Nanobody Binding to a MarR Family Protein: Reading an Interface One Variant at a Time

The target was a MarR family protein from Haladaptatus, possibly one domain of a longer chain. MarR family proteins are best known as transcription regulators that bind DNA. The structures here were modelled, and every effect on binding was a computed estimate, not a laboratory measurement.

Target sequence: MHTERDDSESLPEARLHIEEGTNGRRAMAFLAANDGHAFTRSEIRDGTGISDGSIGSVLTRLADDGLLEHRGQYWTLSVEKMDEIDSEALLAELREEWNEGW

The binder was a nanobody, a single antibody domain with three variable loops, CDR1 to CDR3. Its residues are numbered sequentially along the chain shown, not by an antibody scheme.

Starting design: DVQLVESGGGLVNPGGSLRLSCAASGRTSNVLRYGWFRQAPGKEREFVVAINALDFTMDAVSLEGRFTISRDNAKNTVYLQINSLRPEDTAVYYCASLLYDDDSDDDDPTHYSYWGQGTLVTVSS

This is the structural model for those sequences.
Amino acid sequence: MHTERDDSESLPEARLHIEEGTNGRRAMAFLAANDGHAFTRSEIRDGTGISDGSIGSVLTRLADDGLLEHRGQYWTLSVEKMDEIDSEALLAELREEWNEGW
Amino acid sequence: DVQLVESGGGLVNPGGSLRLSCAASGRTSNVLRYGWFRQAPGKEREFVVAINALDFTMDAVSLEGRFTISRDNAKNTVYLQINSLRPEDTAVYYCASLLYDDDSDDDDPTHYSYWGQGTLVTVSS
Repeated sequence: MHTERDDSESLPEARLHIEEGTNGRRAMAFLAANDGHAFTRSEIRDGTGISDGSIGSVLTRLADDGLLEHRGQYWTLSVEKMDEIDSEALLAELREEWNEGW
Repeated sequence: DVQLVESGGGLVNPGGSLRLSCAASGRTSNVLRYGWFRQAPGKEREFVVAINALDFTMDAVSLEGRFTISRDNAKNTVYLQINSLRPEDTAVYYCASLLYDDDSDDDDPTHYSYWGQGTLVTVSS
């Protein structure tokens, strides 16, 4: 469904940085490693090991910042946001971290 | 509302470093993102760096990693560290905030709701 990436409109030339060892990074890594799929809060919690007390706020803050989309019970990476920023290297790094030992 | 006050600007030599501060007050618990922007004479205001509520940061690729944002939540203060200063970094630097209950977005200056007065950085040529 994706068209060719193109920055003809207003894409900023900005990079996203996420500190290692944070719940936000764990959630991003889980979703990056399973790109193209949508997950419930419980599925992300179980996949990442983020506590019940933290998972809701992590997901909500990521969605508020435009990094995730929340539709019904399901959460996904925002394709539009990932295309707007210089994200390819970060997403590849997160997938590798996930596959190596999460 | 959020009030923002920048400080730390001044005259610096090329190759030097400078740390700017942005003291925040008011509804700071509602801040979704803080950003630093700059405006050189005759140019449009441009994005420098931003930090969100999860300490994810963004920086403009063109600035080559010379600019770093951080914050101290205990002091409600956001910092901009500028390294390897160049004459083209001469500008008025602005701190800005976006609250999660406002309708705004990311690294576009028009998407930030509250702005400081700016602090001038001059890099001698």

In the starting model, CDR2 did much of the work. Binder Phe56 sat among target residues Leu16, Ile18, Gly24, Met28, Leu62 and Leu67. Binder residues Thr57, Asp59 and Val61 paired backbone to backbone with target His17, Arg15 and Glu13. Asp59 also formed a salt bridge with target Arg15. From CDR1, Arg33 made a salt bridge with target Asp65, and from CDR3, Asp106 made one with target Lys81.

Each variant below was built on the template, meaning the best design so far, and compared with it.

Variant 1. The mutations were Ala53→Trp and Leu54→Tyr, neighbors in CDR2. Edited this way, the binder was predicted to bind the target far less strongly, so the template stayed as it was. In the template, Ala53 rested on target Arg61, and Leu54 on Arg61 and Leu62. Neither new side chain could be placed with confidence. Two bulky aromatic rings were probably too large for this spot, though the pair was not separated.

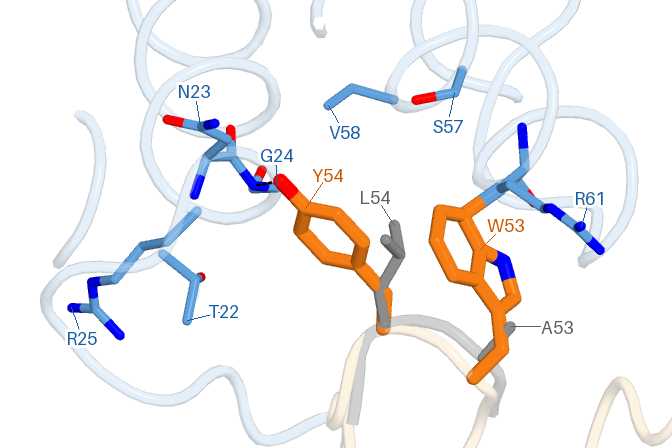
Close-up of Leu54→Tyr and Ala53→Trp near target residues Gly24, Arg25, Val58 and Arg61, with the old side chains gray, the new ones orange and the target's residues blue. Throughout, dashed lines are the polar contacts of just the one model drawn; the discussion ignores those that don't recur across predictions.

Variant 2. The mutations were Leu32→Ile in CDR1 and Asp106→Ser in CDR3. Predicted binding after them was stronger, and this variant became the template. Ile32 kept its contact with target Asp64 but lost the one with Asp65, while Ser106 gave up the salt bridge with target Lys81. The contacts therefore do not explain the gain. One possible inference is that removing a negative charge eased repulsion within the acid-rich CDR3. The two mutations were not tested apart.

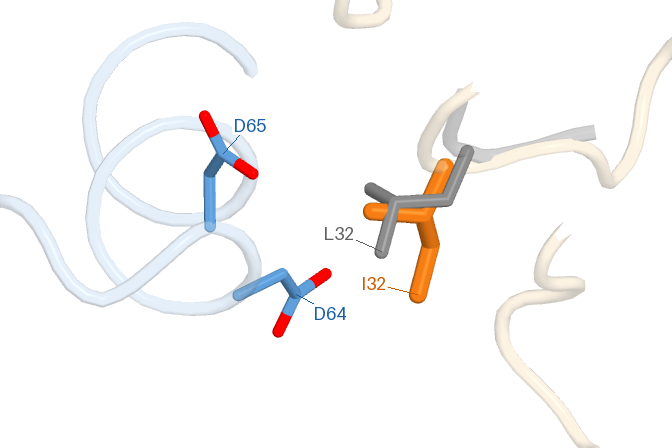
Close-up of Leu32→Ile near target residues Asp64 and Asp65.

Variant 3. The mutations were Ala53→Ile in CDR2 and Asp107→Glu in CDR3. When they were put into the binder, predicted affinity for the target fell sharply, and the template was kept. Ile53 still rested on target Arg61. Glu107, where Asp107 had made no steady contact, now touched target Leu11 and Pro12 and formed a salt bridge with Lys81. Binder Asp105 also reached Lys81. One cost may have been Glu107 lying close to target Glu84, since like charges repel, but the contacts do not account for so large a drop.

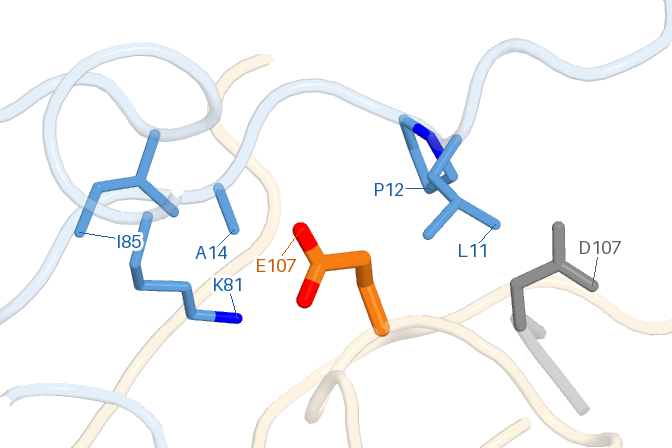
Close-up of Asp107→Glu near target residues Leu11, Pro12, Ala14, Lys81 and Ile85, with the old binder laid onto the new pose.

Variant 4. The mutations were Arg33→Asn in CDR1 and Asp59→Arg in CDR2. The prediction marked this variant as strongly affinity-lowering, and the template stood. Arg33 had formed a salt bridge with target Asp65, and Asp59 one with target Arg15. Neither replacement could be placed with confidence. The likely reason is charge: one mutation removed a positive charge facing an acid, and the other set a positive charge against target Arg15.

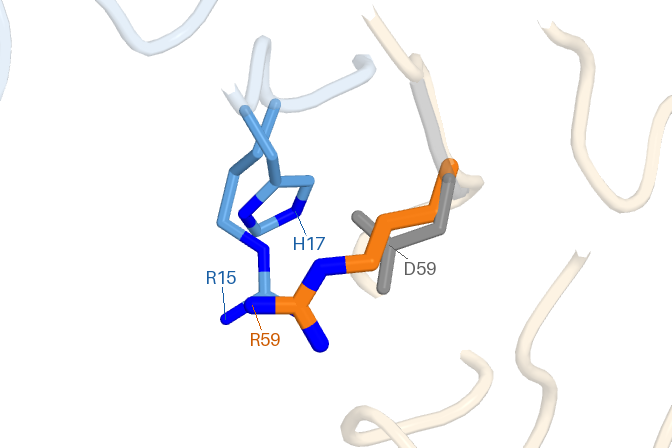
Close-up of Asp59→Arg near target residues Arg15 and His17, with the variant laid onto the earlier design's pose.

Variant 5. The mutations were Met58→Tyr in CDR2 and His111→Tyr in CDR3. As far as binding the target went, the pair was predicted to be beneficial, and it was carried forward into the template. Met58 had touched target Ala14, Arg15, Leu16 and Ile85. Tyr58 kept Leu16 and Ile85 and added both packing and a hydrogen bond to Asp65. The binder shifted, and Arg33 gained a hydrogen bond to the backbone of Asp65. Tyr111 made no steady contact. Tyrosine probably suited position 58 because it is both aromatic and polar, although the gain belongs to the pair.

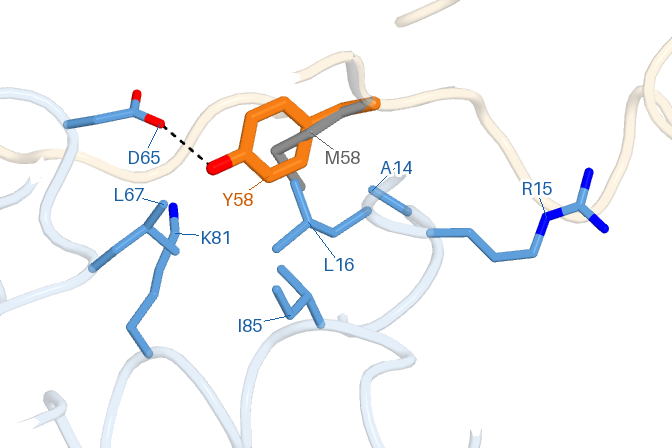
Close-up of Met58→Tyr near target residues Ala14, Arg15, Leu16, Asp65, Lys81 and Ile85.

Variant 6. The mutations were Leu54→Met and Phe56→Leu, both in CDR2. With these in place, the template was predicted to remain the better binder of the target. Met54 kept target Arg61 and Leu62 and added Val58. Leu56 held on to Leu16, Ile18 and Leu62 but lost Gly24, Met28 and Leu67. The smaller leucine probably filled this greasy pocket less well than phenylalanine, though the pair was judged only together.

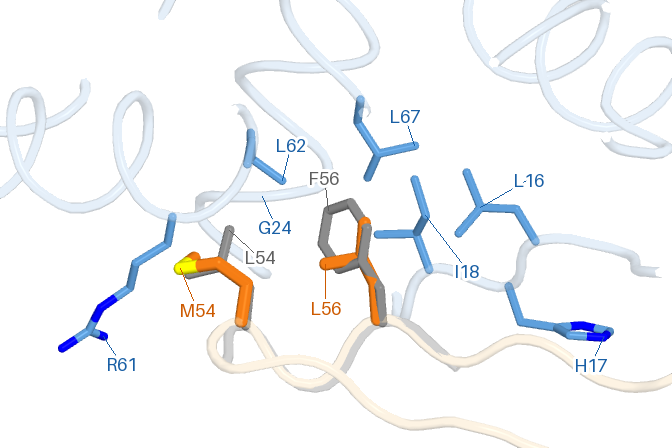
Close-up of Phe56→Leu and Leu54→Met near target residues Leu16, Ile18, Gly24, Arg61, Leu62 and Leu67.

Variant 7. The single mutation was Asp107→Ser in CDR3. The edited binder was predicted to bind the target about as strongly as before, and the template was left unchanged. Asp107 had only grazed target Leu11 and Ala14, and Ser107 only grazed Leu11 and Pro12. With so little contact on either side of the change, there was probably little to gain or lose.

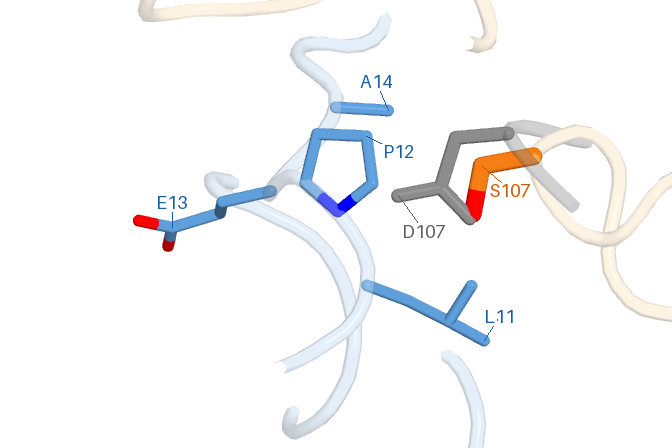
Close-up of Asp107→Ser near target residues Leu11, Pro12, Glu13 and Ala14.

Variant 8. The mutations were Asp59→Asn in CDR2 and Asp108→Ala in CDR3. Predicted binding after them was far weaker, and the template was kept. Asp59 had joined target Arg15 through backbone pairing and a salt bridge, and had also hydrogen-bonded to His17. Asp108 had made only slight contact with target Glu9 and Ser10. Neither new residue could be placed with confidence. Asparagine is close to aspartate in size but carries no charge, so the lost attraction to Arg15 may have mattered.

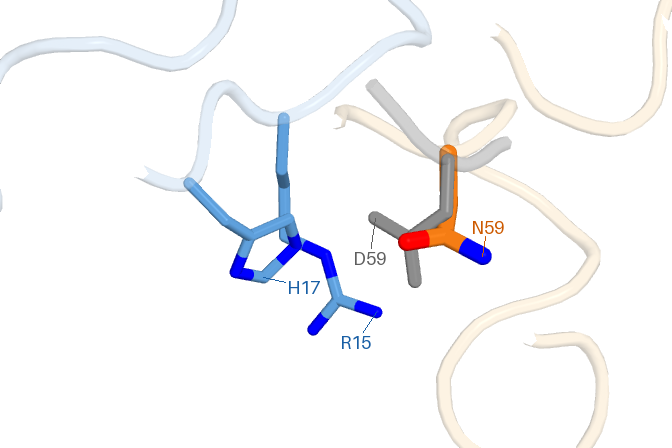
Close-up of Asp59→Asn near target residues Arg15 and His17, with the variant laid onto the earlier design's pose.

Variant 9. The single mutation was Asp101→Asn in CDR3. When it was put into the binder, predicted affinity for the target held about level, and the template did not change. Asp101 had lain against target Asp64, whereas Asn101 made no steady contact, and the binder shifted. Losing a contact between two acids probably cost little, because their charges repel.

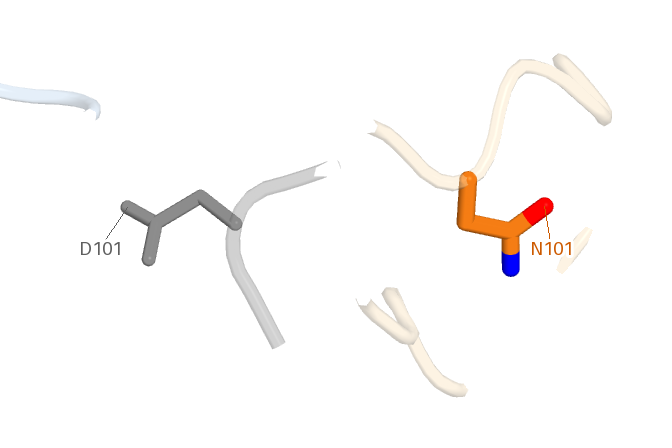
Close-up of Asp101→Asn, with the old binder laid onto the new pose and no target residue close enough to be drawn.

Variant 10. The mutations were Asn52→Lys in CDR2 and Tyr111→Asn in CDR3. The prediction labelled this variant strongly affinity-lowering, so the template remained. Asn52 had both packed on and hydrogen-bonded to target Asp65. Lys52 kept only the packing and came close to target Lys81, a probable source of repulsion. The binder shifted, and Arg33 lost its salt bridge and hydrogen bond to Asp65. Position 111 had no steady contact before or after, and the two mutations were not separated.

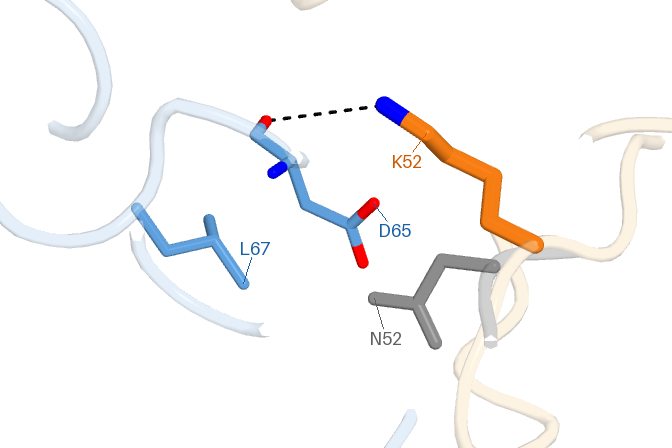
Close-up of Asn52→Lys near target residues Asp65 and Leu67.

Variant 11. The mutations were Ala53→Trp and Asp59→Gly, both in CDR2. As far as binding the target went, the pair was predicted to be severely detrimental, and the template was kept. Ala53 had rested on target Arg61, while Asp59 had held Arg15 and His17. Neither replacement could be placed with confidence. Glycine has no side chain with which to form the salt bridge to Arg15, a plausible part of the loss alongside the bulk of tryptophan.

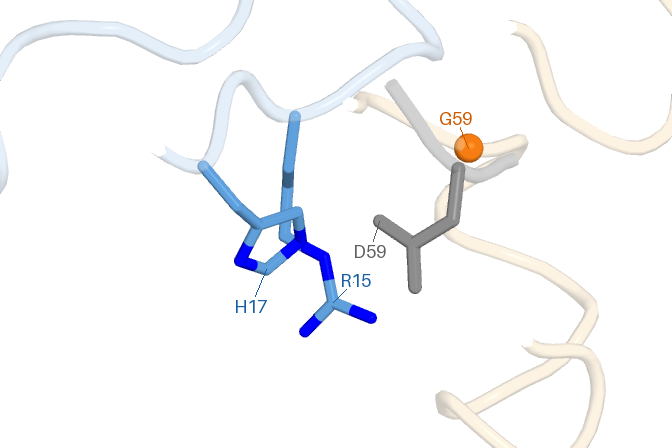
Close-up of Asp59→Gly near target residues Arg15 and His17, with the variant laid onto the earlier design's pose.

Variant 12. The mutations were Arg33→Lys in CDR1 and Asp107→Tyr in CDR3. With these in place, the template was predicted to be matched, not beaten, as a binder of the target, and it was retained. Lys33 kept the salt bridge with target Asp65 but lost the hydrogen bond to that residue's backbone. Tyr107 only brushed target Ala14. The positive charge kept at position 33 probably preserved most of what mattered there.

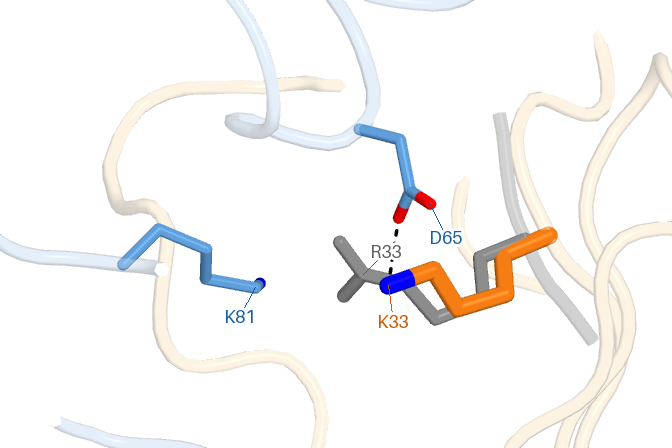
Close-up of Arg33→Lys near target residues Asp65 and Lys81.

Variant 13. The single mutation was Ser104→Met in CDR3. Edited this way, the binder was predicted to bind the target more strongly, and the variant became the template. Neither Ser104 nor Met104 touched the target steadily, so any benefit was indirect. The binder shifted: Arg33 gained hydrogen bonds to the backbones of target Ser8 and Glu9, and Ile32 gained packing on Asp65, while Val61 lost packing on Glu13 and Ala14. The contacts do not show how Met104 brought this about.

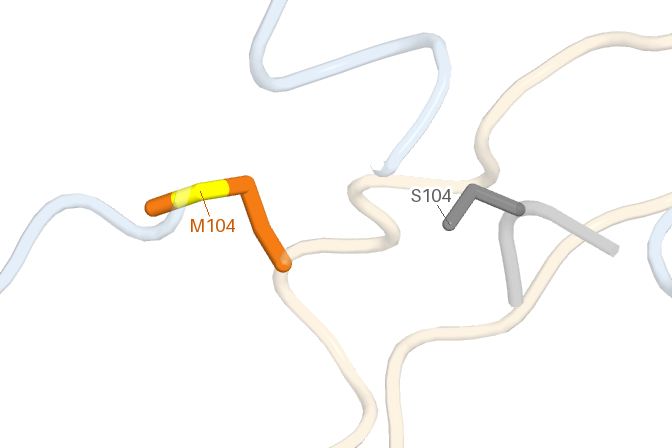
Close-up of Ser104→Met, with the old binder laid onto the new pose and no target residue close enough to be drawn.

Variant 14. The mutations were Tyr58→Val and Asp59→Tyr, neighbors in CDR2. Predicted binding after them was far weaker, and the template was kept. Tyr58 had packed on target Leu11, Ala14, Leu16 and Asp65 and hydrogen-bonded to Asp65. Asp59 had held Arg15 and His17. Neither new residue could be placed with confidence. Valine cannot hydrogen-bond through its side chain and tyrosine lacks aspartate's charge, so both changes may have hurt.

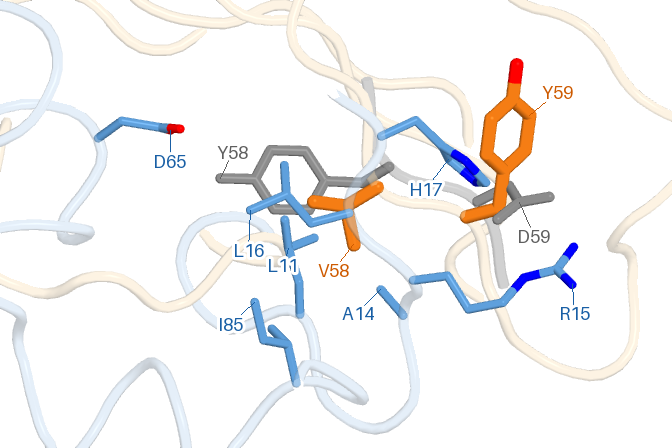
Close-up of Tyr58→Val and Asp59→Tyr near target residues Leu11, Ala14, Arg15, Leu16, His17 and Asp65, with the variant laid onto the earlier design's pose.

Variant 15. The single mutation was Arg33→Ala in CDR1. When it was put into the binder, predicted affinity for the target fell, and the template stood. Arg33 had made a salt bridge with target Asp65, hydrogen bonds to the backbones of Ser8, Glu9 and Asp65, and packing on Leu11. Ala33 made no steady contact. Binder Phe37 and Phe47 also lost their packing on Ser8 and Leu11. The small, uncharged alanine probably could not replace arginine's attraction to Asp65.

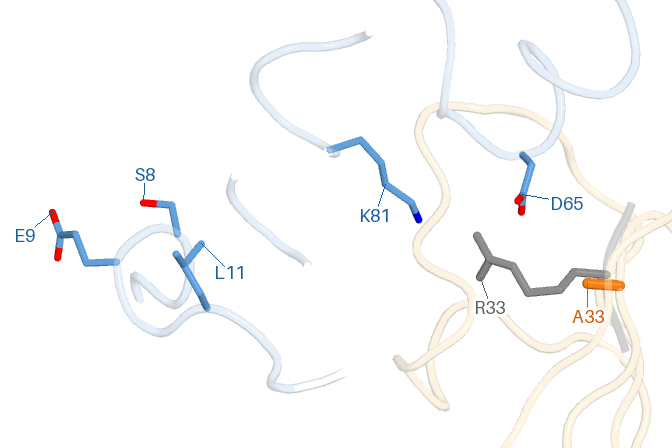
Close-up of Arg33→Ala near target residues Ser8, Glu9, Leu11, Asp65 and Lys81.

Variant 16. The mutations were Leu54→Gly and Thr57→Ser, both in CDR2. The prediction classed this variant as strongly affinity-lowering, and the template was kept. Leu54 had packed on target Arg61 and Leu62, and Gly54 touched nothing steadily. Ser57 preserved the backbone pairing with His17. The binder shifted, and Ile32 lost its packing on Asp64 and Asp65. The missing hydrophobic side chain at position 54 is the likelier cause, but the pair was not separated.

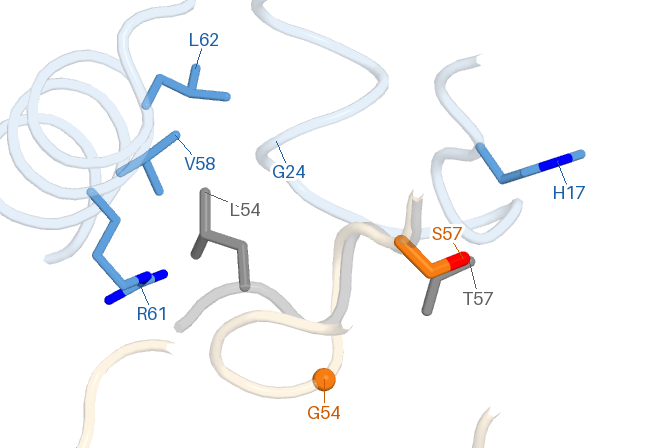
Close-up of Thr57→Ser and Leu54→Gly near target residues His17, Gly24, Val58, Arg61 and Leu62.

Variant 17. The single mutation was Thr57→Asp in CDR2. As far as binding the target went, it was predicted to be strongly detrimental, and the template stayed in place. Thr57 had paired backbone to backbone with target His17, and Asp57 could not be placed with confidence. The added negative charge was probably unwelcome here, though the contacts do not show why.

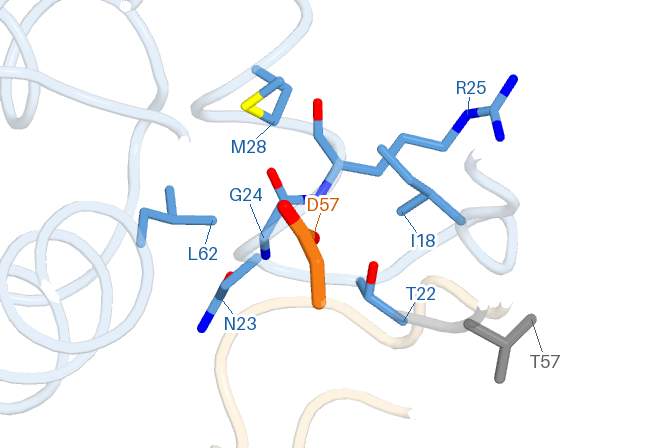
Close-up of Thr57→Asp near target residues Ile18, Thr22, Asn23, Gly24, Arg25, Met28 and Leu62, with the variant laid onto the earlier design's pose.

The best design was therefore variant 13, which combined Leu32→Ile, Met58→Tyr, Ser104→Met, Asp106→Ser and His111→Tyr. It was predicted to bind far more strongly than the starting design.

Final design: DVQLVESGGGLVNPGGSLRLSCAASGRTSNVIRYGWFRQAPGKEREFVVAINALDFTYDAVSLEGRFTISRDNAKNTVYLQINSLRPEDTAVYYCASLLYDDDMDSDDPTYYSYWGQGTLVTVSS

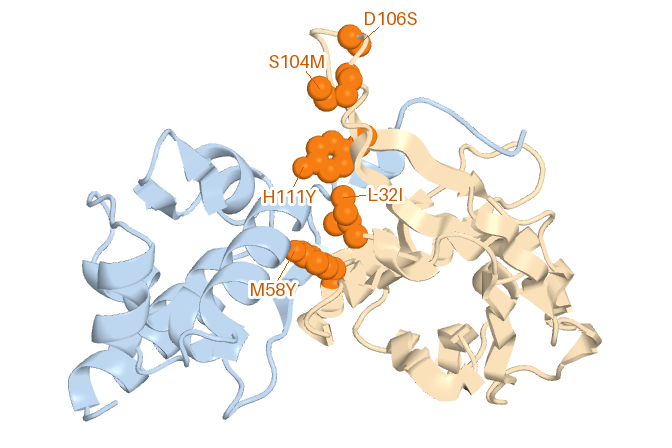
The whole final complex, with the target pale blue, the binder pale orange and the side chains that differ from the start shown as orange spheres.

What this target wants from a binder, as far as the predictions go, is a well-fitted CDR2 supported by a positive charge from CDR1. At position 33, they favor arginine or lysine facing target Asp65; alanine alone weakened binding. At position 59, they favor aspartate opposite target Arg15. Arginine, asparagine, glycine and tyrosine all accompanied large losses there, though always beside a second mutation.

Position 56 seems to want a large aromatic side chain for the pocket around target Leu16, Met28 and Leu62, and position 54 a leucine against Arg61 and Leu62. Position 53 seems best kept small, since tryptophan and isoleucine appeared only in variants that fared far worse. Tyrosine looks suitable at 58, and asparagine at 52. All of these lessons rest on paired mutations. At position 57, threonine is favored over aspartate, which failed on its own.

In CDR3, single changes at Asp101 and Asp107 made little difference, so those acids appear replaceable. Methionine at 104 helped without touching the target, a reminder that a mutation can act through the binder's overall placement. The predictions advise against adding bulk at 53, removing the charges at 33 or 59, or placing a positive charge near target Lys81. Whether any of these designs truly binds remains unknown.